Binder design against the cobalamin biosynthesis protein CbiX, mutant by mutant

Target, cobalamin biosynthesis protein CbiX from Bacteria: MMKAVVLVAHGSRREASNEEVRSMARQMAERSGRPVVAAFLELAEPSIPDGIVQVIDAGADEVVVVPHFLSAGRHVSEDIPAEVERARALRPDARIRLADYLGRSERLLDALLELADAG

Starting binder: SEENAEFIIRLFANAIEKGVKGNKRVSAKNLSKAERKRIIDEVIAAAKKAFPGVKVLPDGLAIFKDKDGKSRFINVWFDPEKDRLVFFSNAEKR

This is the structural model for those sequences.
């Protein structure tokens, strides 16, 4: 069973920002042993539905969508769920799960304190 | 150099052909940008040759079925922070 991750970010006209997200996806894959691809709400490719469909069509048995967002604004509460529903409509038999966004992880608090204590 | 590029291609391709799990990391110190791209492309091509039906995704990712029908993947990419090429497959490390 292959469980893939789609790491979702907003997307940016600044390509260095998009490449940071893609680099994070590669590192997540290396650490977890799962394929991970980056996908974007706008301004960068692939789009969220395209990223999800690509991993499904490549043979993933399950896709978990993980929003790389620190707070629950309109994108997290409305736009990303809508994009995931578009992917479900394109692949009705696929196993697609939308995870909580990054800001919901208690580990984020530890990371922030670690940064505050560095140096 | 092109000799270094050919060695790295063979190293990564051999791991694909043998179905070896794990990670390989090699220095890119003496590789041009064009050589790094060529290595990634040739490694993906080796995956296509070794496993019919391999699906190529962006950014050096390829997903395929092994001989036992299990889903596998490889990633091959350039890490600019550490100046190295990275190859991993079925990377189940935690």
């Amino acid at each position: 069973m292959m469980k893939a991750v789609v790491l979702v970010a907003h997307g940016s006209r600044r390509e260095a920002s998009n490449e940071e997200v893609r680099s994070m996806a590669r590192q997540m894959a290396e650490r977890s042993g799962r394929p991970v691809v980056a996908a974007f709400l706008e301004l960068a490719e692939p789009s969220i539905p395209d990223g999800i469909v690509q991993v499904i069509d490549a043979g993933a048995d399950e896709v978990v969508v993980v929003p790389h967002f620190l707070s629950a604004g309109r994108h997290v509460s409305e736009d990303i769920p809508a994009e995931v529903e578009r992917a479900r409509a394109l692949r009705p038999d696929a196993r697609i799960r939308l995870a909580d966004y990054l800001g919901r992880s208690e580990r984020l608090l530890d990371a922030l304190l670690e940064l505050a204590d560095a140096g | 150099s092109e000799e270094n590029a050919e060695f790295i291609i063979r190293l990564f391709a051999n791991a694909i052909e043998k179905g070896v799990k794990g990670n390989k990391r090699v220095s890119a110190k003496n590789l041009s940008k064009a050589e790094r791209k060529r290595i990634i492309d040739e490694v993906i091509a080796a995956a296509k040759k070794a496993f019919p039906g391999v699906k190529v995704l962006p950014d050096g990712l390829a997903i395929f079925k092994d001989k036992d029908g299990k889903s596998r993947f490889i990633n091959v990419w350039f890490d600019p922070e550490k100046d190295r090429l990275v190859f991993f497959s079925n990377a189940e490390k935690r």

Nothing here has been measured in a lab: the structures are computed, and each effect is called from how a structure prediction model scores the interface.

1. What becomes of the starting binder when F73, on its fourth strand, is replaced by glutamate, F73->E? The modelled interaction gets much weaker, and the starting binder remains the incumbent. In the starting model, the F73 ring lies against the target's M2, on a strand, and its loop residues G33, R34 and P35. For E73 the model settles on no reliable placement, so no new contacts can be read. A likely reason is that a charged, flexible side chain is a poor replacement for an aromatic ring in a largely nonpolar spot, even with the target's R34 nearby.

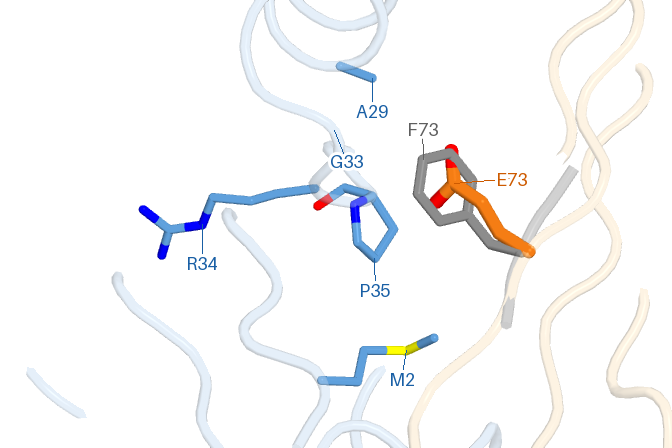
Close-up of F73->E laid onto the earlier design's pose, with the old side chain in gray, the new one in orange and the target's M2, A29, G33, R34 and P35 in blue. Dashes in these pictures mark polar contacts in a single prediction; the description keeps to bonds found in a majority of the models.

2. And if the charge goes onto the second strand instead, with L57->K? This mutant is far less likely to bind, by the model, and the incumbent is unchanged. The binder's L57 rests on the target's Q54, V55 and A58, three residues along one helix. With lysine there, the predicted complex is again too uncertain to show what K57 touches. The probable cause is that leucine's nonpolar side chain suits V55 and A58, whereas lysine brings a positive charge that neither can pair with.

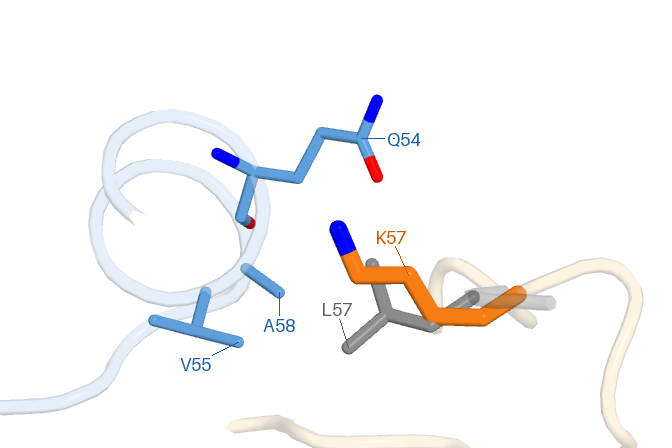
Close-up of L57->K, with the target's Q54, V55 and A58.

3. F88 sits on the binder's fifth strand, facing the target's helix residue E30. Does a small polar side chain do as well there, in F88->T? It does better: the substitution is favored by the calculation, and the mutant becomes the new incumbent. T88 still touches E30, so the contact survives the loss of the ring. Around it, the binder's N23 gains a hydrogen bond to the backbone of E30 and V86 comes to rest on the same residue, while I63 loses its contact with the target's P35. Threonine is smaller and more polar than phenylalanine, which may make it a better neighbor for a charged glutamate.

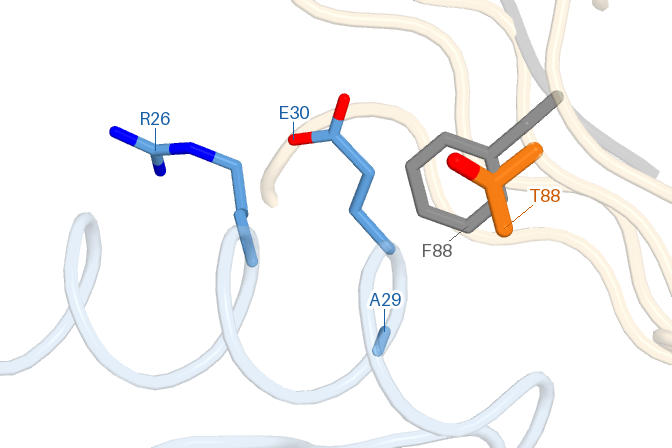
Close-up of F88->T, with the target's R26, A29 and E30.

4. With T88 carried forward, what does reversing a charge on the second strand do, in K55->E? The modelled interaction gets weaker, so K55 stays. The listed contact is the same before and after: both K55 and E55 lie against the target's A58. Elsewhere, the binder's I63 picks up the target's G59, and T88 loses its touch on E30. The contacts alone do not settle the matter, but the target has an acidic residue, D57, right beside A58, and a negative side chain may be less welcome there than a positive one.

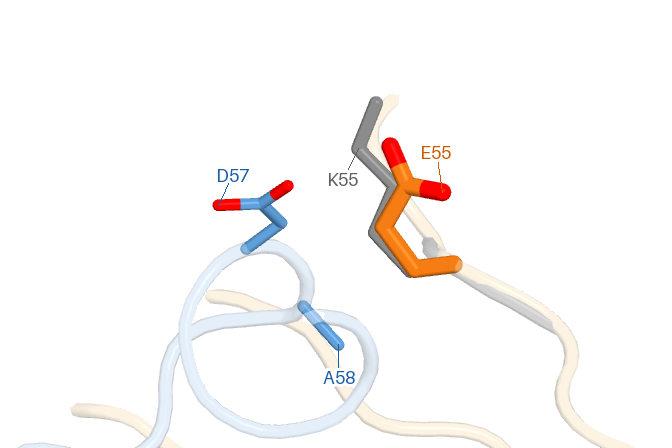
Close-up of K55->E, with the target's D57 and A58.

5. Can the third strand's I63 give way to its isomer leucine, I63->L? Not without a cost: the substitution is disfavored by the calculation, and the incumbent holds. Both side chains sit against the target's M2 and A58, so the direct contacts look alike. The one recorded loss is at a neighbor, where the binder's F73 no longer reaches M2. Leucine has the same size and greasiness as isoleucine but a different shape, and that may be enough to disturb the fit.

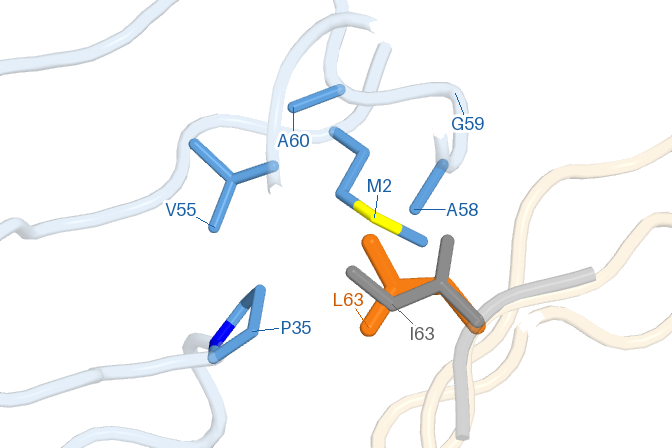
Close-up of I63->L, with the target's M2, P35, V55, A58, G59 and A60.

6. What if S71, on the fourth strand, trades its hydroxyl for a purely nonpolar side chain, S71->V? By the model, this mutant is much less likely to bind, and the serine is kept. In the incumbent, S71 touches the target's M2 and makes a hydrogen bond to the backbone of G59, in a loop. V71 still touches M2 and gains contact with G59, but it has no polar group with which to keep the hydrogen bond. That loss is the plainest explanation: here, extra nonpolar contact does not appear to make up for it.

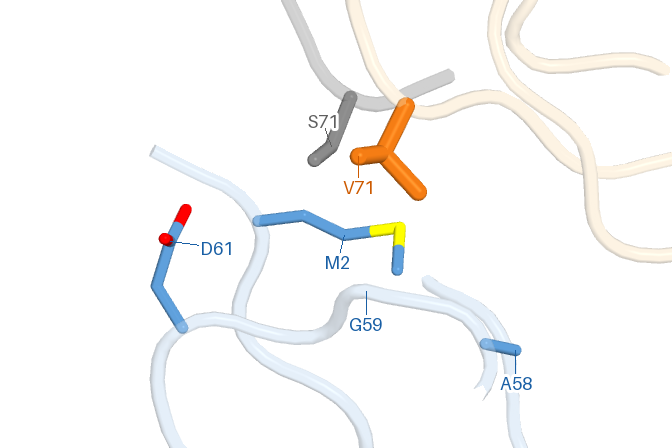
Close-up of S71->V, with the target's M2, A58, G59 and D61.

7. Back at position 63, how does a large aromatic side chain fare, in I63->F? The prediction hardly moves, and with no gain to bank, the incumbent keeps its isoleucine. F63 holds on to the target's M2 and A58 and adds P35, as a bigger side chain might. Against that, the binder's S71 loses its hydrogen bond to the G59 backbone and T88 loses its contact with E30. Gains and losses may roughly cancel. The site evidently tolerates phenylalanine in the model, though it shows no preference for it.

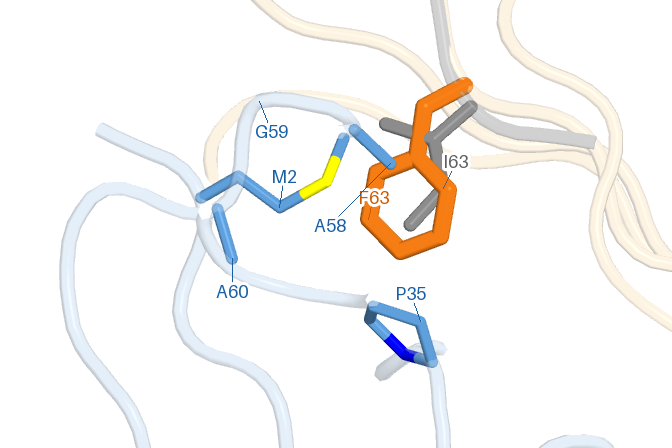
Close-up of I63->F, with the target's M2, P35, A58, G59 and A60.

8. N75 lies on the fourth strand, at the fringe of the interface. Does lengthening it by one carbon, N75->Q, matter? Yes, the modelled interaction gets stronger, and Q75 joins T88 in the incumbent. The side chain itself explains little, since both N75 and Q75 make only marginal contact with the target's helix residues R26 and A29. The visible change is at the binder's D59, which now meets R26 and forms a salt bridge with it, while T88 loses its contact with E30. The new salt bridge may account for the gain, but how the substitution would bring it about is not clear from the contacts.

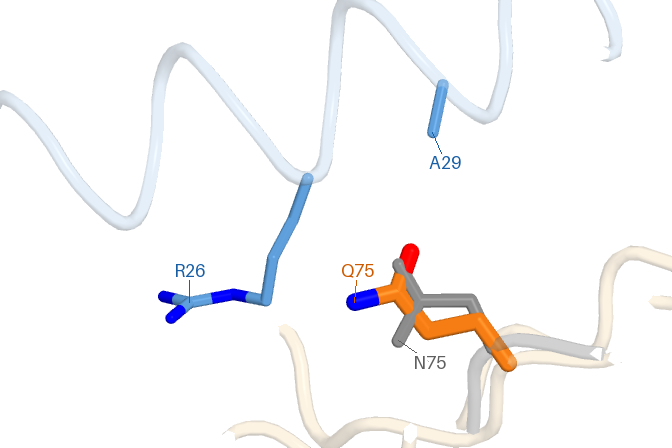
Close-up of N75->Q, with the target's R26 and A29.

9. Does the ring at position 73 accept a hydroxyl, as in F73->Y? The calculation comes down heavily against it, and F73 remains. Y73 keeps the target's G33, R34 and P35 and even gains a hydrogen bond to the backbone of G33, but it gives up M2. Tyrosine is close to phenylalanine in shape, so the added polar group is the likely culprit, in a pocket where the plain ring meets mostly nonpolar surface. The new hydrogen bond does not rescue the prediction.

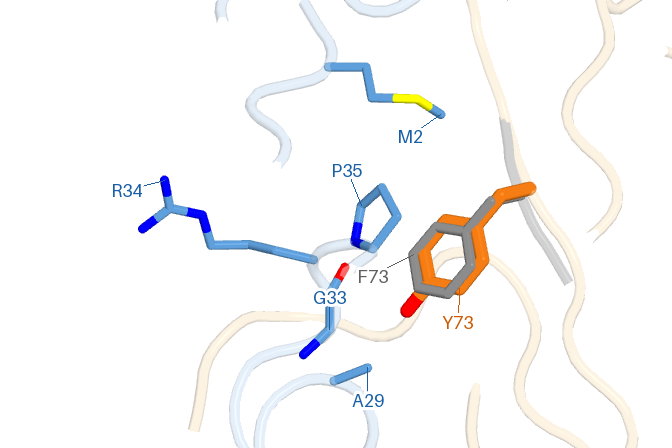
Close-up of F73->Y, with the target's M2, A29, G33, R34 and P35.

10. What about a position that does not face the target, such as L85 on the fifth strand, in L85->M? The result is about level with the incumbent, which therefore stands. Neither L85 nor M85 has a lasting contact with the target, and no other contact is recorded as changing. One nonpolar side chain replaces another of similar size, away from the interface, so little effect is to be expected.

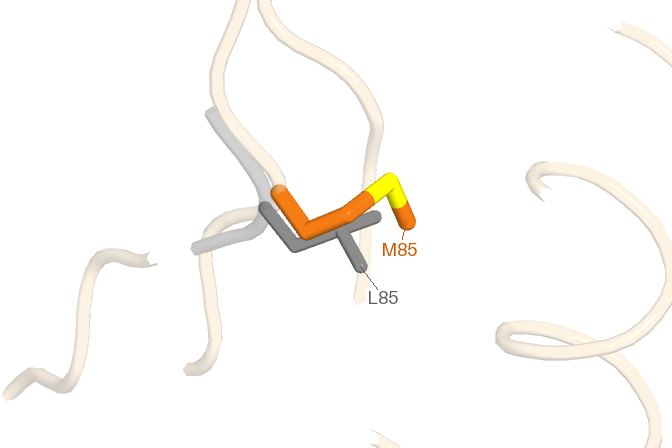
Close-up of L85->M, where no target residue is close enough to be drawn.

11. Is the same true near the end of that strand, where A91 loses its methyl group in A91->G? Here too the model sees no real difference, and the incumbent keeps its alanine. Neither residue makes a steady contact with the target, and none of the binder's other contacts is listed as shifting. The change is tiny and lies outside the contact surface, which fits the flat result.

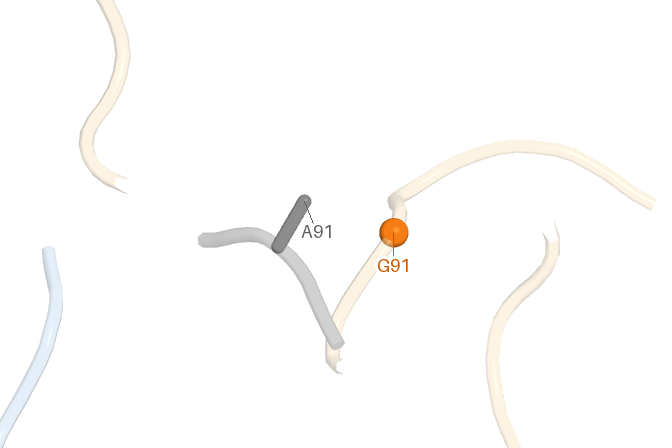
Close-up of A91->G, where no target residue is close enough to be drawn.

12. In a binder loop, D59 faces the target's R26. What follows from exchanging its charge for a large aromatic surface, D59->W? A much weaker modelled interaction follows, and D59 stays in place. The aspartate's salt bridge with R26 disappears. W59 instead lies against the target's R22, V37 and P46, and the binder's I63 gains G59. The mutant thus finds more partners yet scores far lower, which suggests that an acidic side chain opposite R26 is worth more here than added bulk.

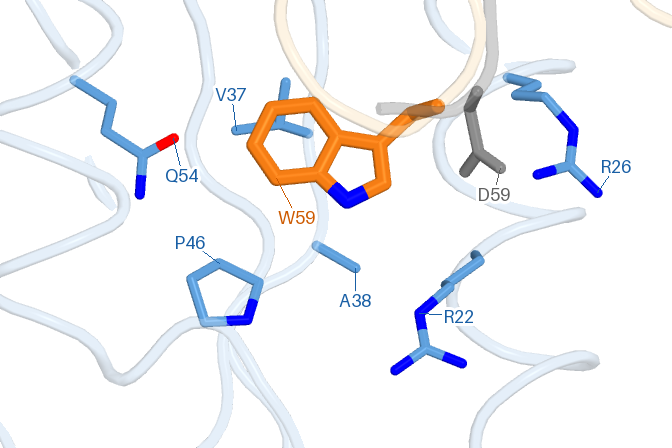
Close-up of D59->W, with the target's R22, R26, V37, A38, P46 and Q54.

13. Valine has already been tried at position 71. What does a long, positively charged side chain do there, in S71->K? This mutant is more likely to bind, by the model, and it takes over as the incumbent, now carrying T88, Q75 and K71. K71 keeps what the serine had, the contact with the target's M2 and the hydrogen bond to the backbone of G59. It also touches G59 and D61 and forms a salt bridge with D61, in the same loop. Opposite charges attract, and lysine is long enough to reach the acid while retaining the hydrogen bond, so the gain is easy to rationalize.

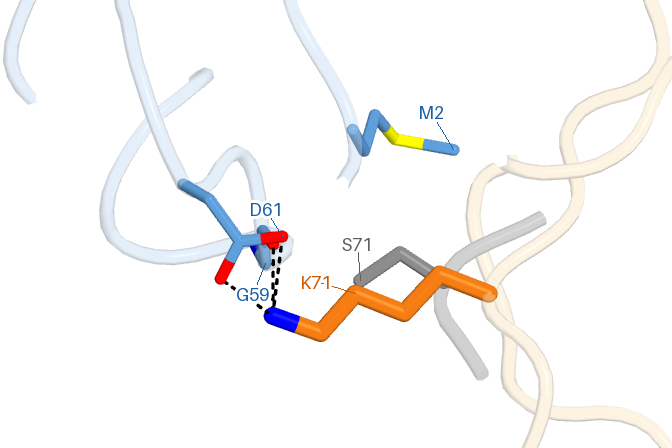
Close-up of S71->K, with the target's M2, G59 and D61.

14. Near the binder's C-terminus, E92 sits in a loop close to the target's D61, a residue of like charge. Does reversing that charge help, in E92->K? It does not; the substitution is disfavored by the calculation, and E92 is retained. E92 touches the target's M1 and makes a hydrogen bond to its backbone, and K92 holds no steady contact at all. Several other binder contacts go too: W77 with Q27, the R84 salt bridge with E30, and the N90 hydrogen bond to the backbone of G33. I63 gains P35 and F73 gains A29. Removing the like charge near D61 apparently counts for less than losing the hold on M1, though the wider losses blur the cause.

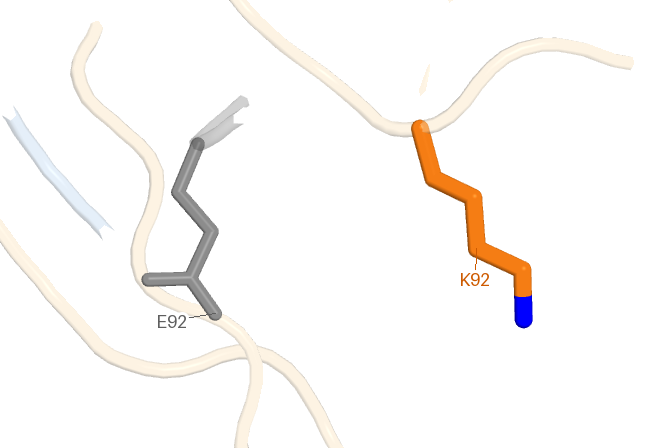
Close-up of E92->K, with the old binder laid onto the new pose and no target residue close enough to be drawn.

15. How much rests on the new lysine? K71->G strips its side chain away entirely. The modelled interaction gets far weaker, and K71 stays. The salt bridge with the target's D61, the hydrogen bond to the G59 backbone and the contacts with both residues all vanish, leaving G71 only a faint touch on M2. The binder's L57 also loses A58, W77 loses Q27, and N90 loses its hydrogen bond to the G33 backbone. Glycine has no side chain to offer polar or charged contacts, which fits the large drop.

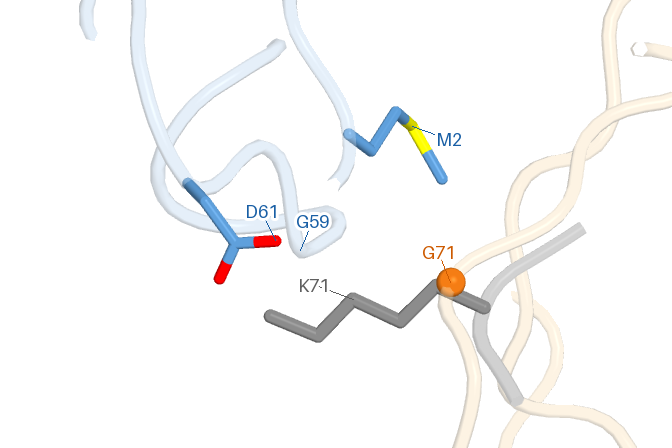
Close-up of K71->G, with the target's M2, G59 and D61.

16. On the first strand, R25 pairs with the target's E30. Can an uncharged aromatic residue stand in for it, in R25->Y? Apparently it can, for the prediction comes out about even, and the incumbent is left as it is. The salt bridge is replaced by a hydrogen bond from Y25 to E30, along with direct contact between the two, and the binder's I63 gains P35. Tyrosine's hydroxyl gives the glutamate a polar partner, which may offset the lost charge pairing.

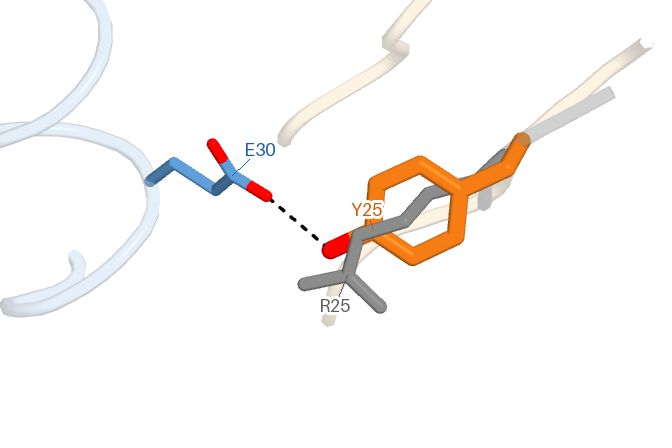
Close-up of R25->Y, with the target's E30.

17. Does L85->M behave differently now that the surrounding design has changed? No: the calculation again puts it roughly on a par with the incumbent, which keeps L85. As before, neither side chain has a steady contact with the target. This time the binder's neighboring R84 loses its salt bridge with E30, yet the prediction barely responds. That one pairing may therefore add little in this setting.

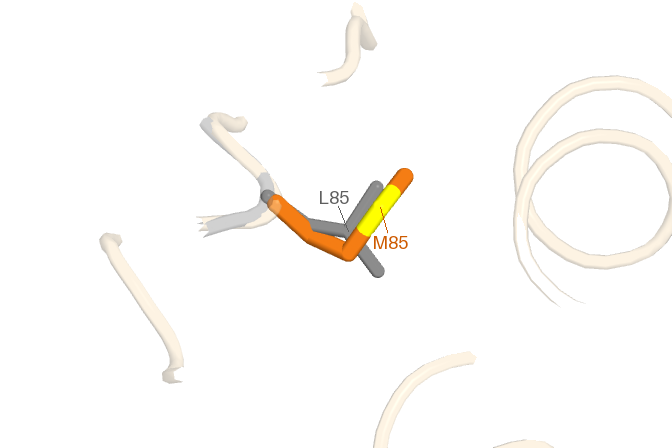
Close-up of L85->M in the later design, where no target residue is close enough to be drawn.

18. And F73->Y, repeated beside K71 and Q75? Once more the mutant is far less likely to bind, by the model, and F73 is kept. The ring still lies against the target's G33, R34 and P35, and Y73 adds hydrogen bonds to the backbones of A29 and R34. The binder's N90 loses its own hydrogen bond to the G33 backbone. As in the earlier background, extra polar contacts do not bring a better prediction, and the hydroxyl again seems ill suited to this spot.

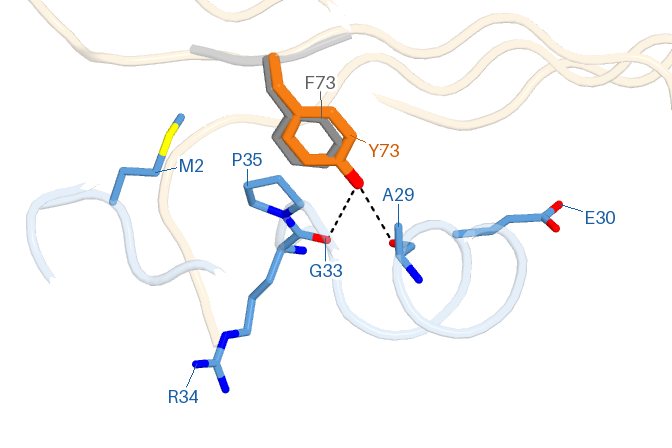
Close-up of F73->Y in the later design, with the target's M2, A29, E30, G33, R34 and P35.

19. If a hydroxyl is the difficulty, does a larger aromatic system do better, in F73->W? It still weakens the modelled interaction, though the drop is smaller than with tyrosine, and the incumbent stands. W73 touches the target's G33, R34 and P35 as F73 does, adds M2 and A29, and makes a hydrogen bond to the backbone of G33. The binder's N90 loses its hydrogen bond to that same residue. On contacts alone W73 looks richer, so they do not explain the result; its greater bulk may simply fit less well.

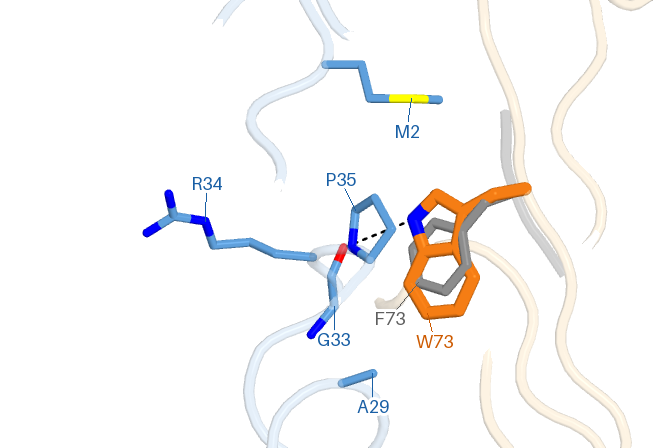
Close-up of F73->W, with the target's M2, A29, G33, R34 and P35.

The best design overall is the incumbent set by S71->K. It carries three substitutions, F88->T, N75->Q and S71->K, and its modelled interaction is far stronger than that of the starting binder.

Final binder: SEENAEFIIRLFANAIEKGVKGNKRVSAKNLSKAERKRIIDEVIAAAKKAFPGVKVLPDGLAIFKDKDGKKRFIQVWFDPEKDRLVFTSNAEKR

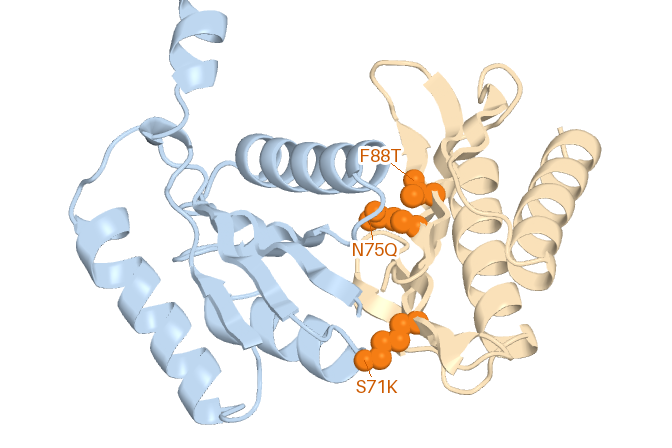
The whole final complex, with the target in pale blue, the binder in pale orange and the side chains that differ from the start as orange spheres.

So what does this target want from a binder? The predictions favor a nonpolar core with well-placed charges around it. At the center is the binder's F73, against the target's G33, R34 and P35. Glutamate, tyrosine and tryptophan all score lower there, so a plain phenyl ring is the favored choice, and neither added hydroxyls nor added bulk help. Beside it, L57 covers the helix around Q54 and A58, where a nonpolar side chain is favored over lysine, the only alternative tried. Position 63, against M2 and A58, takes isoleucine or phenylalanine about equally well, but leucine less so.

Around this core, the predictions favor matching charge with charge. Position 71 does best with lysine, which pairs with the target's D61 and also hydrogen-bonds to the backbone of G59; serine is weaker, and valine and glycine, which cannot make that hydrogen bond, fall well behind the designs they replace. Position 59 favors aspartate opposite R26 over tryptophan, and position 55 favors lysine over glutamate. Around E30 there is more latitude: arginine and tyrosine are about equal at position 25, and threonine is preferred to phenylalanine at position 88. E92 is best left holding M1, despite the nearby D61.

Two cautions remain. Glutamine at position 75 is favored, but its own contacts do not show why. And a longer list of contacts is no guarantee of a better prediction: W59, W73 and Y73 all gain partners and still score lower. What the predictions reward is the right kind of side chain in each place, while changes away from the interface, at positions 85 and 91, make almost no difference.